Substitutions in a minibinder against a Dyadobacter response regulator

The starting design is a 72-residue helical minibinder that rests its second and fourth helices against its target, a response regulator receiver domain-containing protein from Dyadobacter. All structures and binding effects described here are computed, not measured.

Target sequence: MKTSKELYIVDDSEDHRFIIQNIFSKFLPSYPVRLFRGAKELYELLILQADVNYQGGLPGLIILDMKMPVIKGSDLLRLLRQTPDNDKMSWKTFPIVMMSSQSSPQEIAECYQAGASSFFTKPTDYEELKILFRVLCKFWLDYNRLPSKIS

Starting design: MSKKLRKKYSGKSLAMIRFIAKGMLLLKGVDYTDELLEEMIDTYIELLEEYGSDIRKILKEFDKAVDEYIKQ

On binder helix 2, Met16 and Phe19 meet the target loop at Thr83 and Pro84, while Leu27 lies among target Ala39, Lys40, Tyr43, Ile71 and Leu79. On helix 4, Ile55, Arg56 and Leu59 cover target Glu44, Ile47, Leu48 and Asp51, and binder Asp63 pairs with target Lys40. Each candidate alters the current lead, the best binder so far, beginning with this design.

1. The first candidate combines M16E and D63L. Binder Met16 touches target Thr83 and Pro84, and Asp63 forms a salt bridge with target Lys40. The pair is predicted to be severely damaging, and no reliable pose emerges. Placing charge against proline or losing the bridge could each be responsible.

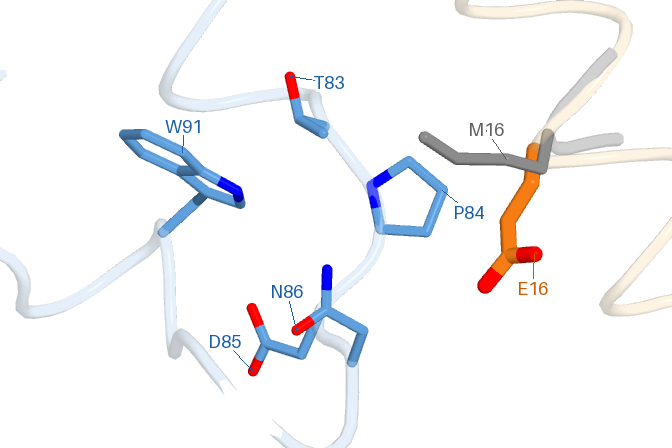
M16E beside target Thr83 and Pro84, with the old side chain gray, the new one orange and target residues blue. The close-ups each come from a single predicted structure, whose polar contacts are dashed; the description keeps to bonds found in a majority of the models.

2. Y44Q and D63G replace binder Tyr44, which grazes target Ile47, and Asp63, which sits near target Lys40 and Glu44. Predicted affinity decreases sharply, and the binder has no dependable placement. The lost salt bridge is again a suspect, but glycine may also loosen helix 4, and the tyrosine may support the fold.

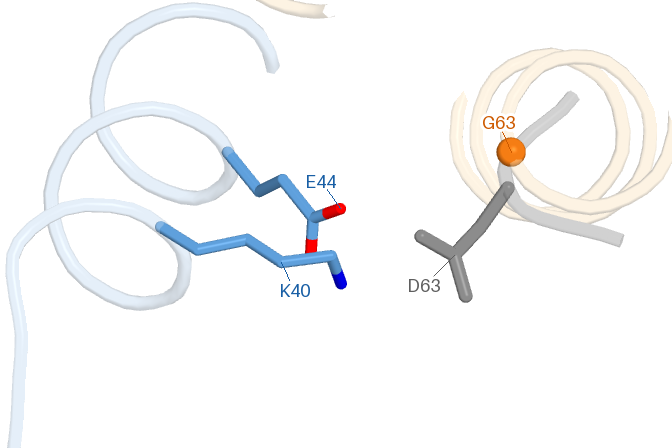
D63G near target Lys40 and Glu44.

3. L27R changes the binder leucine nestled by target Tyr43 and Ile71, and L59F changes the one against target Glu44 and Ile47. The modelled interaction gets much weaker, leaving the pose uncertain. Arginine probably suits poorly a largely nonpolar site beside target Lys40, though the bulkier phenylalanine may contribute.

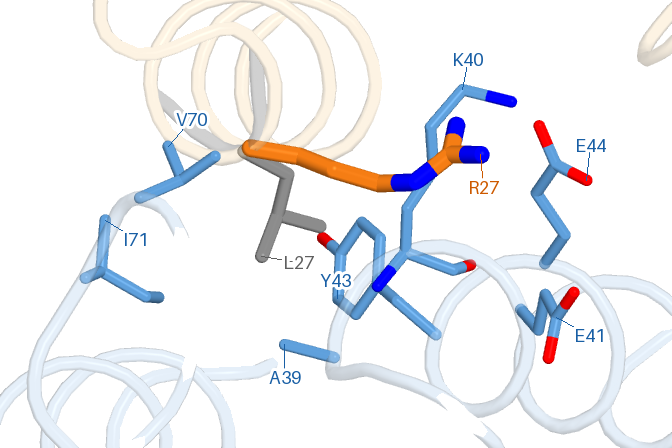
L27R, laid onto the earlier design's pose, among target Ala39, Lys40, Tyr43 and Ile71.

4. I20G removes a side chain resting on target Ile47, while G23Y adds a ring where binder Gly23 only skims target Tyr43 and Leu79. The combination is predicted to be tolerated but is not adopted. The tyrosine contacts target Ala39, Tyr43, Leu76 and Leu79, hydrogen bonding to the backbones of the first two. Losses elsewhere, including binder Phe19's hydrogen bond, may offset this.

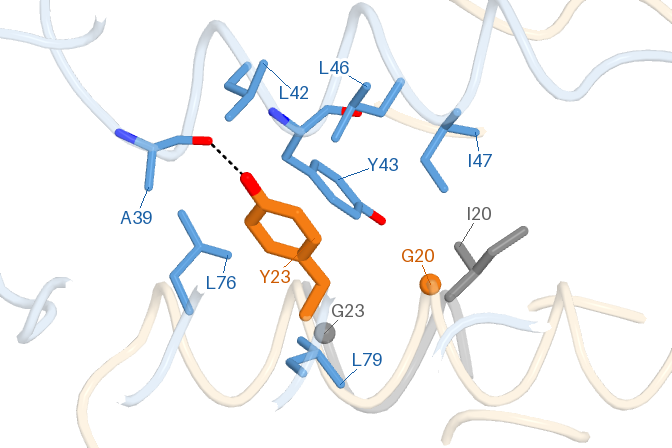
G23Y and I20G with target Ala39, Tyr43, Ile47 and Leu79.

5. M16F, beside target Thr83 and Pro84, comes with K71A, at a binder lysine lacking steady target contact. Predicted affinity is about unchanged, so the current lead stays. Binder Phe16 keeps the loop contacts and reaches target Ala50, suggesting that another nonpolar side chain can serve here.

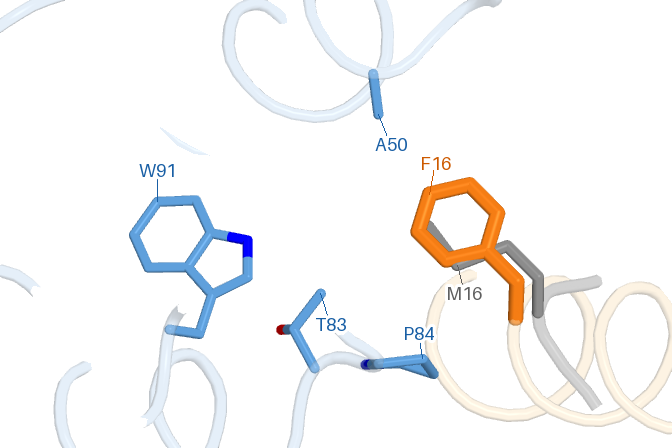
M16F near target Ala50, Thr83 and Pro84.

6. I55M replaces the binder isoleucine lying against target Leu48 and Asp51. The modelled interaction holds level, and the substitution is not kept. Methionine retains only Asp51, while binder Leu59 picks up target Leu48, perhaps compensating.

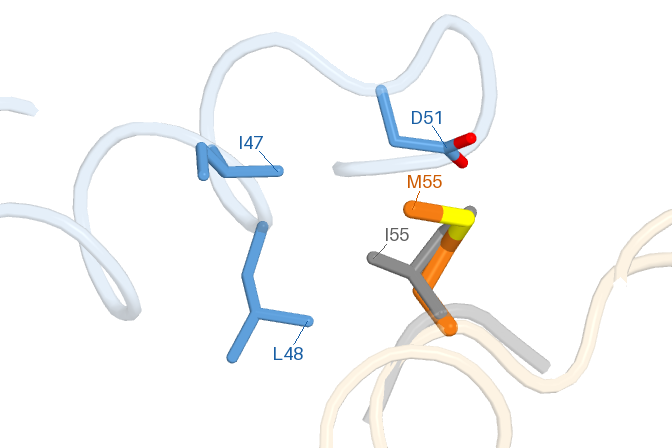
I55M beside target Ile47, Leu48 and Asp51.

7. L59P alters the helix 4 leucine that meets target Glu44 and Ile47. It is predicted to be highly damaging, with no credible complex. Proline lacks the backbone amide hydrogen that a helix uses, so it probably distorts the helix as well as removing leucine's packing.

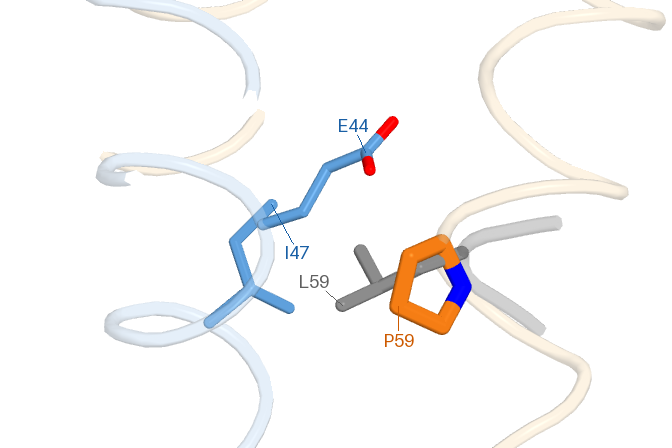
L59P opposite target Glu44 and Ile47.

8. G23V adds a small branched side chain where the binder's glycine brushes target Tyr43 and Leu79. Predicted affinity hardly moves, and glycine is retained. Valine sits against Tyr43, but binder Phe19 loses its backbone hydrogen bond to that residue, possibly an even trade.

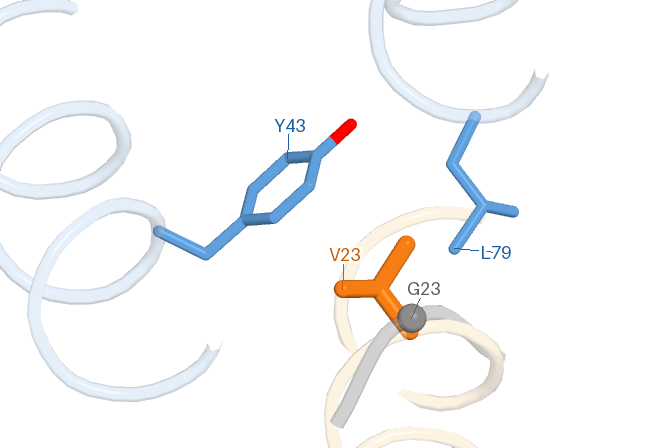
G23V with target Tyr43 and Leu79.

9. L59R puts a charged side chain in place of the leucine touching target Glu44 and Ile47. The modelled interaction becomes far weaker, and no trustworthy pose results. Although arginine could in principle pair with the glutamate, nonpolar cover for Ile47 seems to matter more.

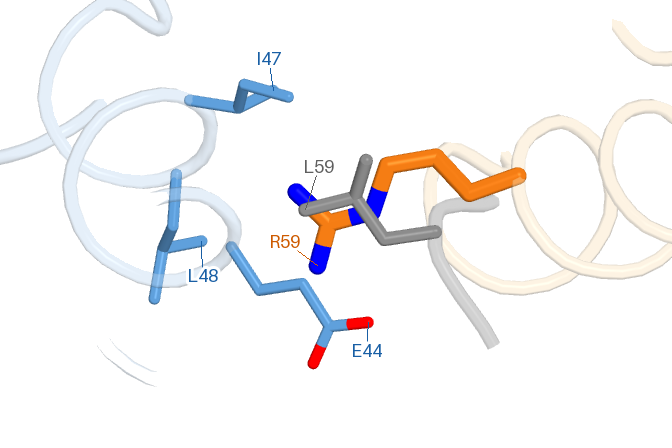
L59R near target Glu44, Ile47 and Leu48.

10. G23L returns to the binder glycine lightly touching target Tyr43 and Leu79. Predicted affinity decreases greatly, and the binder cannot be placed with confidence. Size alone cannot explain this, since valine is tolerated, as is tyrosine alongside I20G. Leucine's shape may fit poorly while binder Ile20 remains, but no contacts establish that.

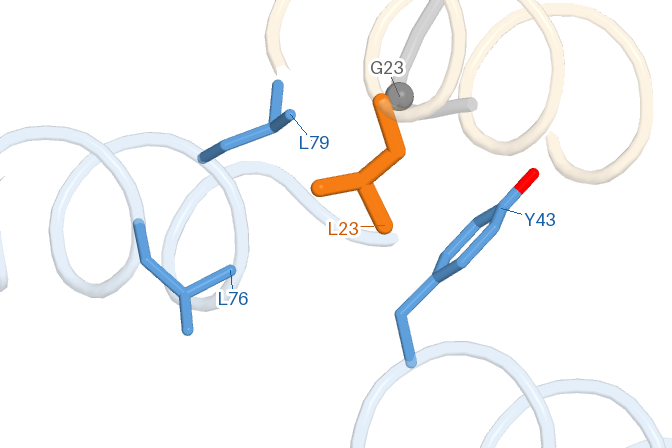
G23L among target Tyr43, Leu76 and Leu79.

11. F19W enlarges binder Phe19, which contacts target Leu79, Gln82, Thr83 and Pro84 and makes a backbone hydrogen bond to target Tyr43. The substitution is predicted to be strongly advantageous, and this candidate becomes the current lead. Tryptophan keeps that bond and the Thr83 and Pro84 contacts, presses against Tyr43, and hydrogen bonds to the backbone of Leu79. Its broader ring and its NH donor, which phenylalanine lacks, probably explain the gain.

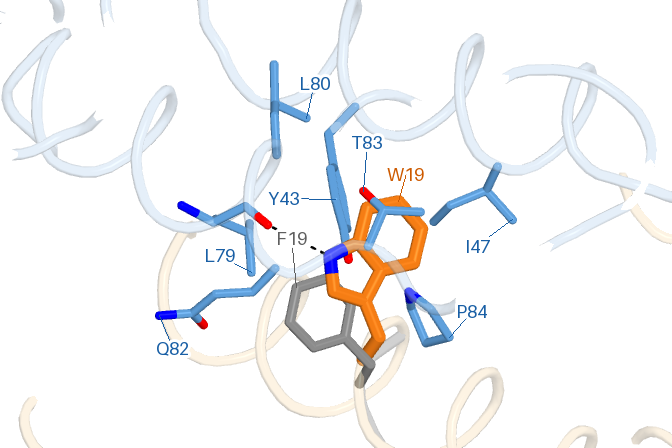
F19W among target Tyr43, Leu79, Thr83 and Pro84.

12. W19F removes the tryptophan bonded to target Leu79, and I55K replaces the isoleucine against target Leu48 and Asp51. The modelled interaction gets weaker. Binder Lys55 forms a salt bridge with target Asp51, but Phe19 cannot supply the bond to Leu79. Candidate 11 points to the reversal as the likely cost; lysine's own effect is unresolved.

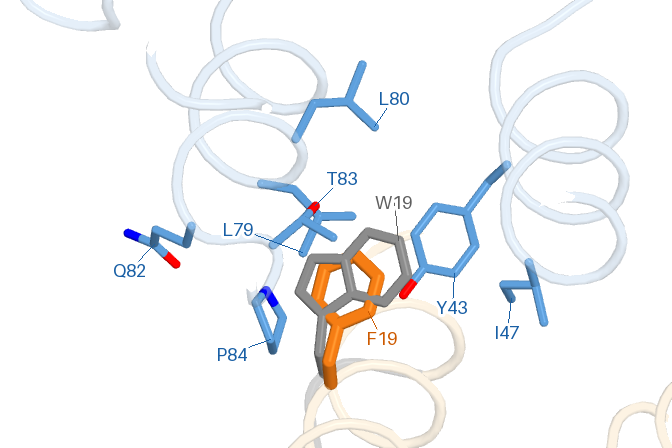
W19F with target Tyr43, Leu79, Thr83 and Pro84.

13. M16R replaces a methionine that, in the current lead, rests on target Pro84. This is predicted to be damaging. Arginine makes only glancing contact with target Ala50 and Pro84, so lost nonpolar packing is a plausible cause.

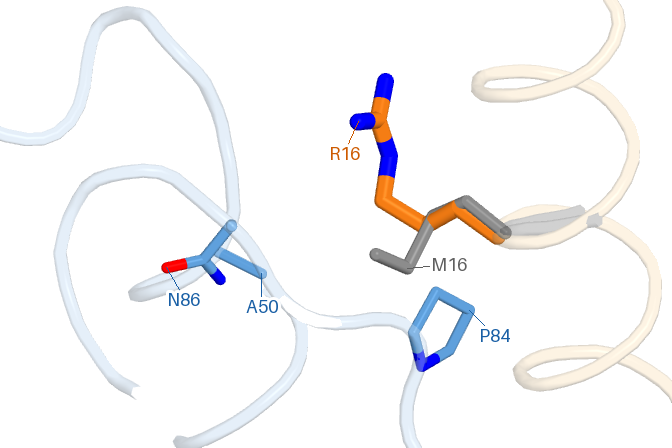
M16R near target Ala50, Pro84 and Asn86.

14. A15R and K28E change binder Ala15, against target Pro84, and Lys28, which scarcely reaches target Lys40 and Val70. Together they are predicted to be tolerated, and neither is carried forward. The arginine still touches Pro84, and the glutamate forms a salt bridge with Lys40. Binder Leu26 loses target Ile71 and Leu79, which may cancel any benefit.

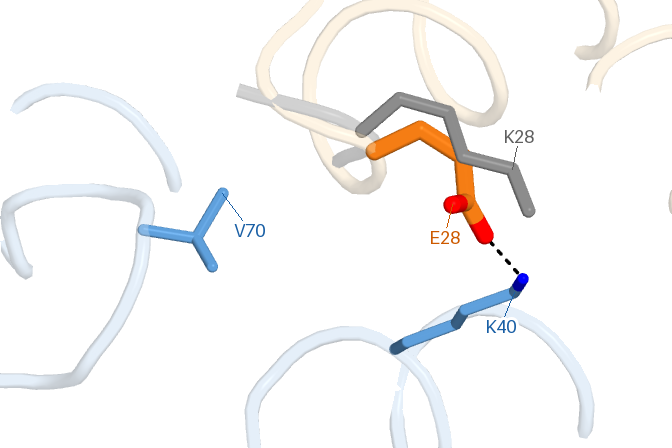
K28E beside target Lys40 and Val70.

15. D54N neutralizes a binder loop residue with no persistent target contact. Predicted affinity stays about the same, and the current lead stands. Asparagine finds no steady partner either, which probably explains the indifference.

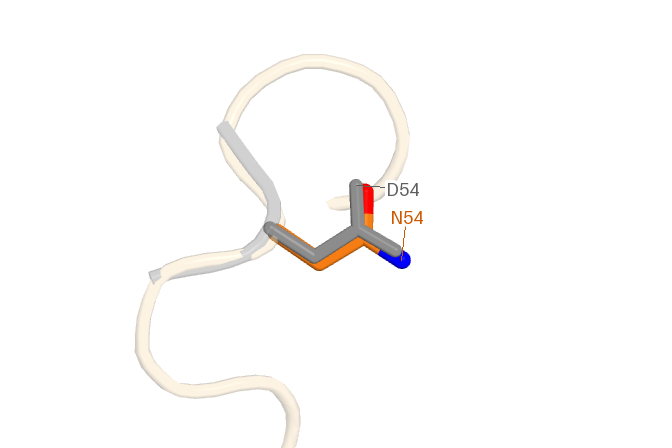
D54N, with no target residue close enough to draw.

16. I55L shifts the branch point of the side chain meeting target Leu48 and Asp51. The modelled interaction is essentially unaltered, so isoleucine stays. Leucine adds target Ile47, while binder Leu59 trades target Glu44 for Leu48, apparently just redistributing the packing.

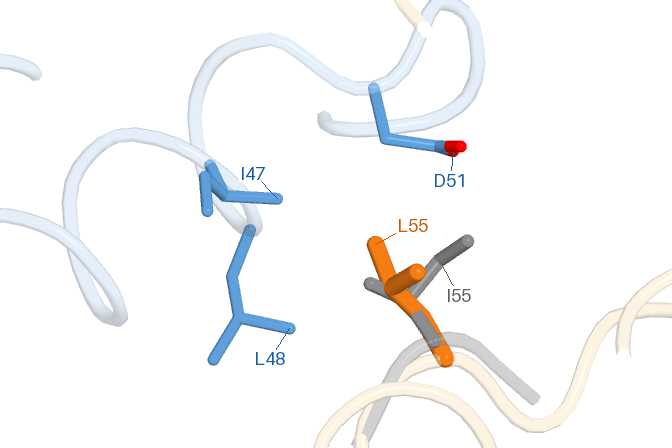
I55L against target Ile47, Leu48 and Asp51.

17. L26M and K28Q replace binder Leu26, against target Ile71 and Leu79, and Lys28, at the fringe of target Lys40 and Val70. Predicted affinity increases, and both substitutions enter the current lead. Methionine keeps only Leu79, while glutamine settles against Lys40. Removing a positive charge near that lysine may help, as may methionine's flexibility, but neither substitution is tested alone.

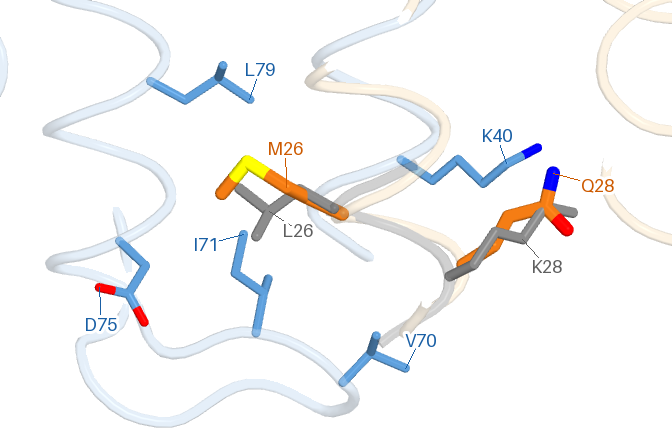
L26M and K28Q with target Lys40, Val70, Ile71 and Leu79.

The best design overall is candidate 17, which carries F19W, L26M and K28Q and has a far stronger modelled interaction than the start, with a confidently predicted interface.

Final design: MSKKLRKKYSGKSLAMIRWIAKGMLMLQGVDYTDELLEEMIDTYIELLEEYGSDIRKILKEFDKAVDEYIKQ

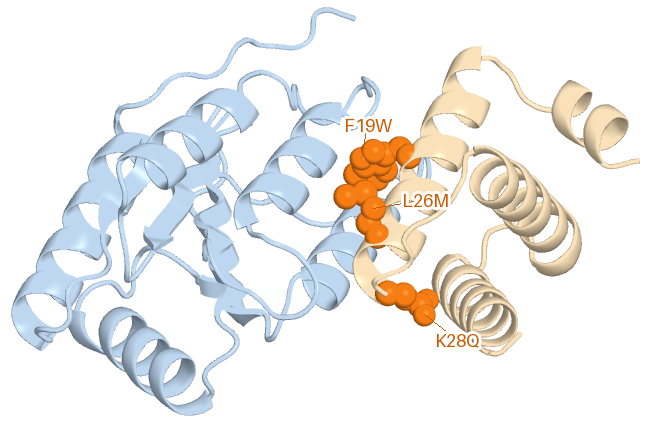
The final complex, with the target pale blue, the binder pale orange and the F19W, L26M and K28Q side chains as orange spheres.

Against this target, the predictions most clearly favor tryptophan at binder position 19, where it spans target Tyr43, Thr83 and Pro84 and hydrogen bonds to the backbone of target Leu79. Around it they favor nonpolar packing: methionine or phenylalanine at 16, leucine at 59 and probably at 27, and isoleucine, leucine or methionine at 55. Near target Lys40, the favored design has neutral Gln28, introduced together with Met26, and keeps the Asp63 salt bridge, although none of these is tested in isolation.

The predictions disfavor arginine at binder position 16, proline or arginine at 59, and leucine at 23, where glycine or valine serves. Glutamate at 16, arginine at 27 and removal of Asp63 are also suspect, on the weaker evidence of paired substitutions. An added contact or salt bridge does not by itself ensure higher predicted affinity, so each should be weighed against what the rest of the interface gives up.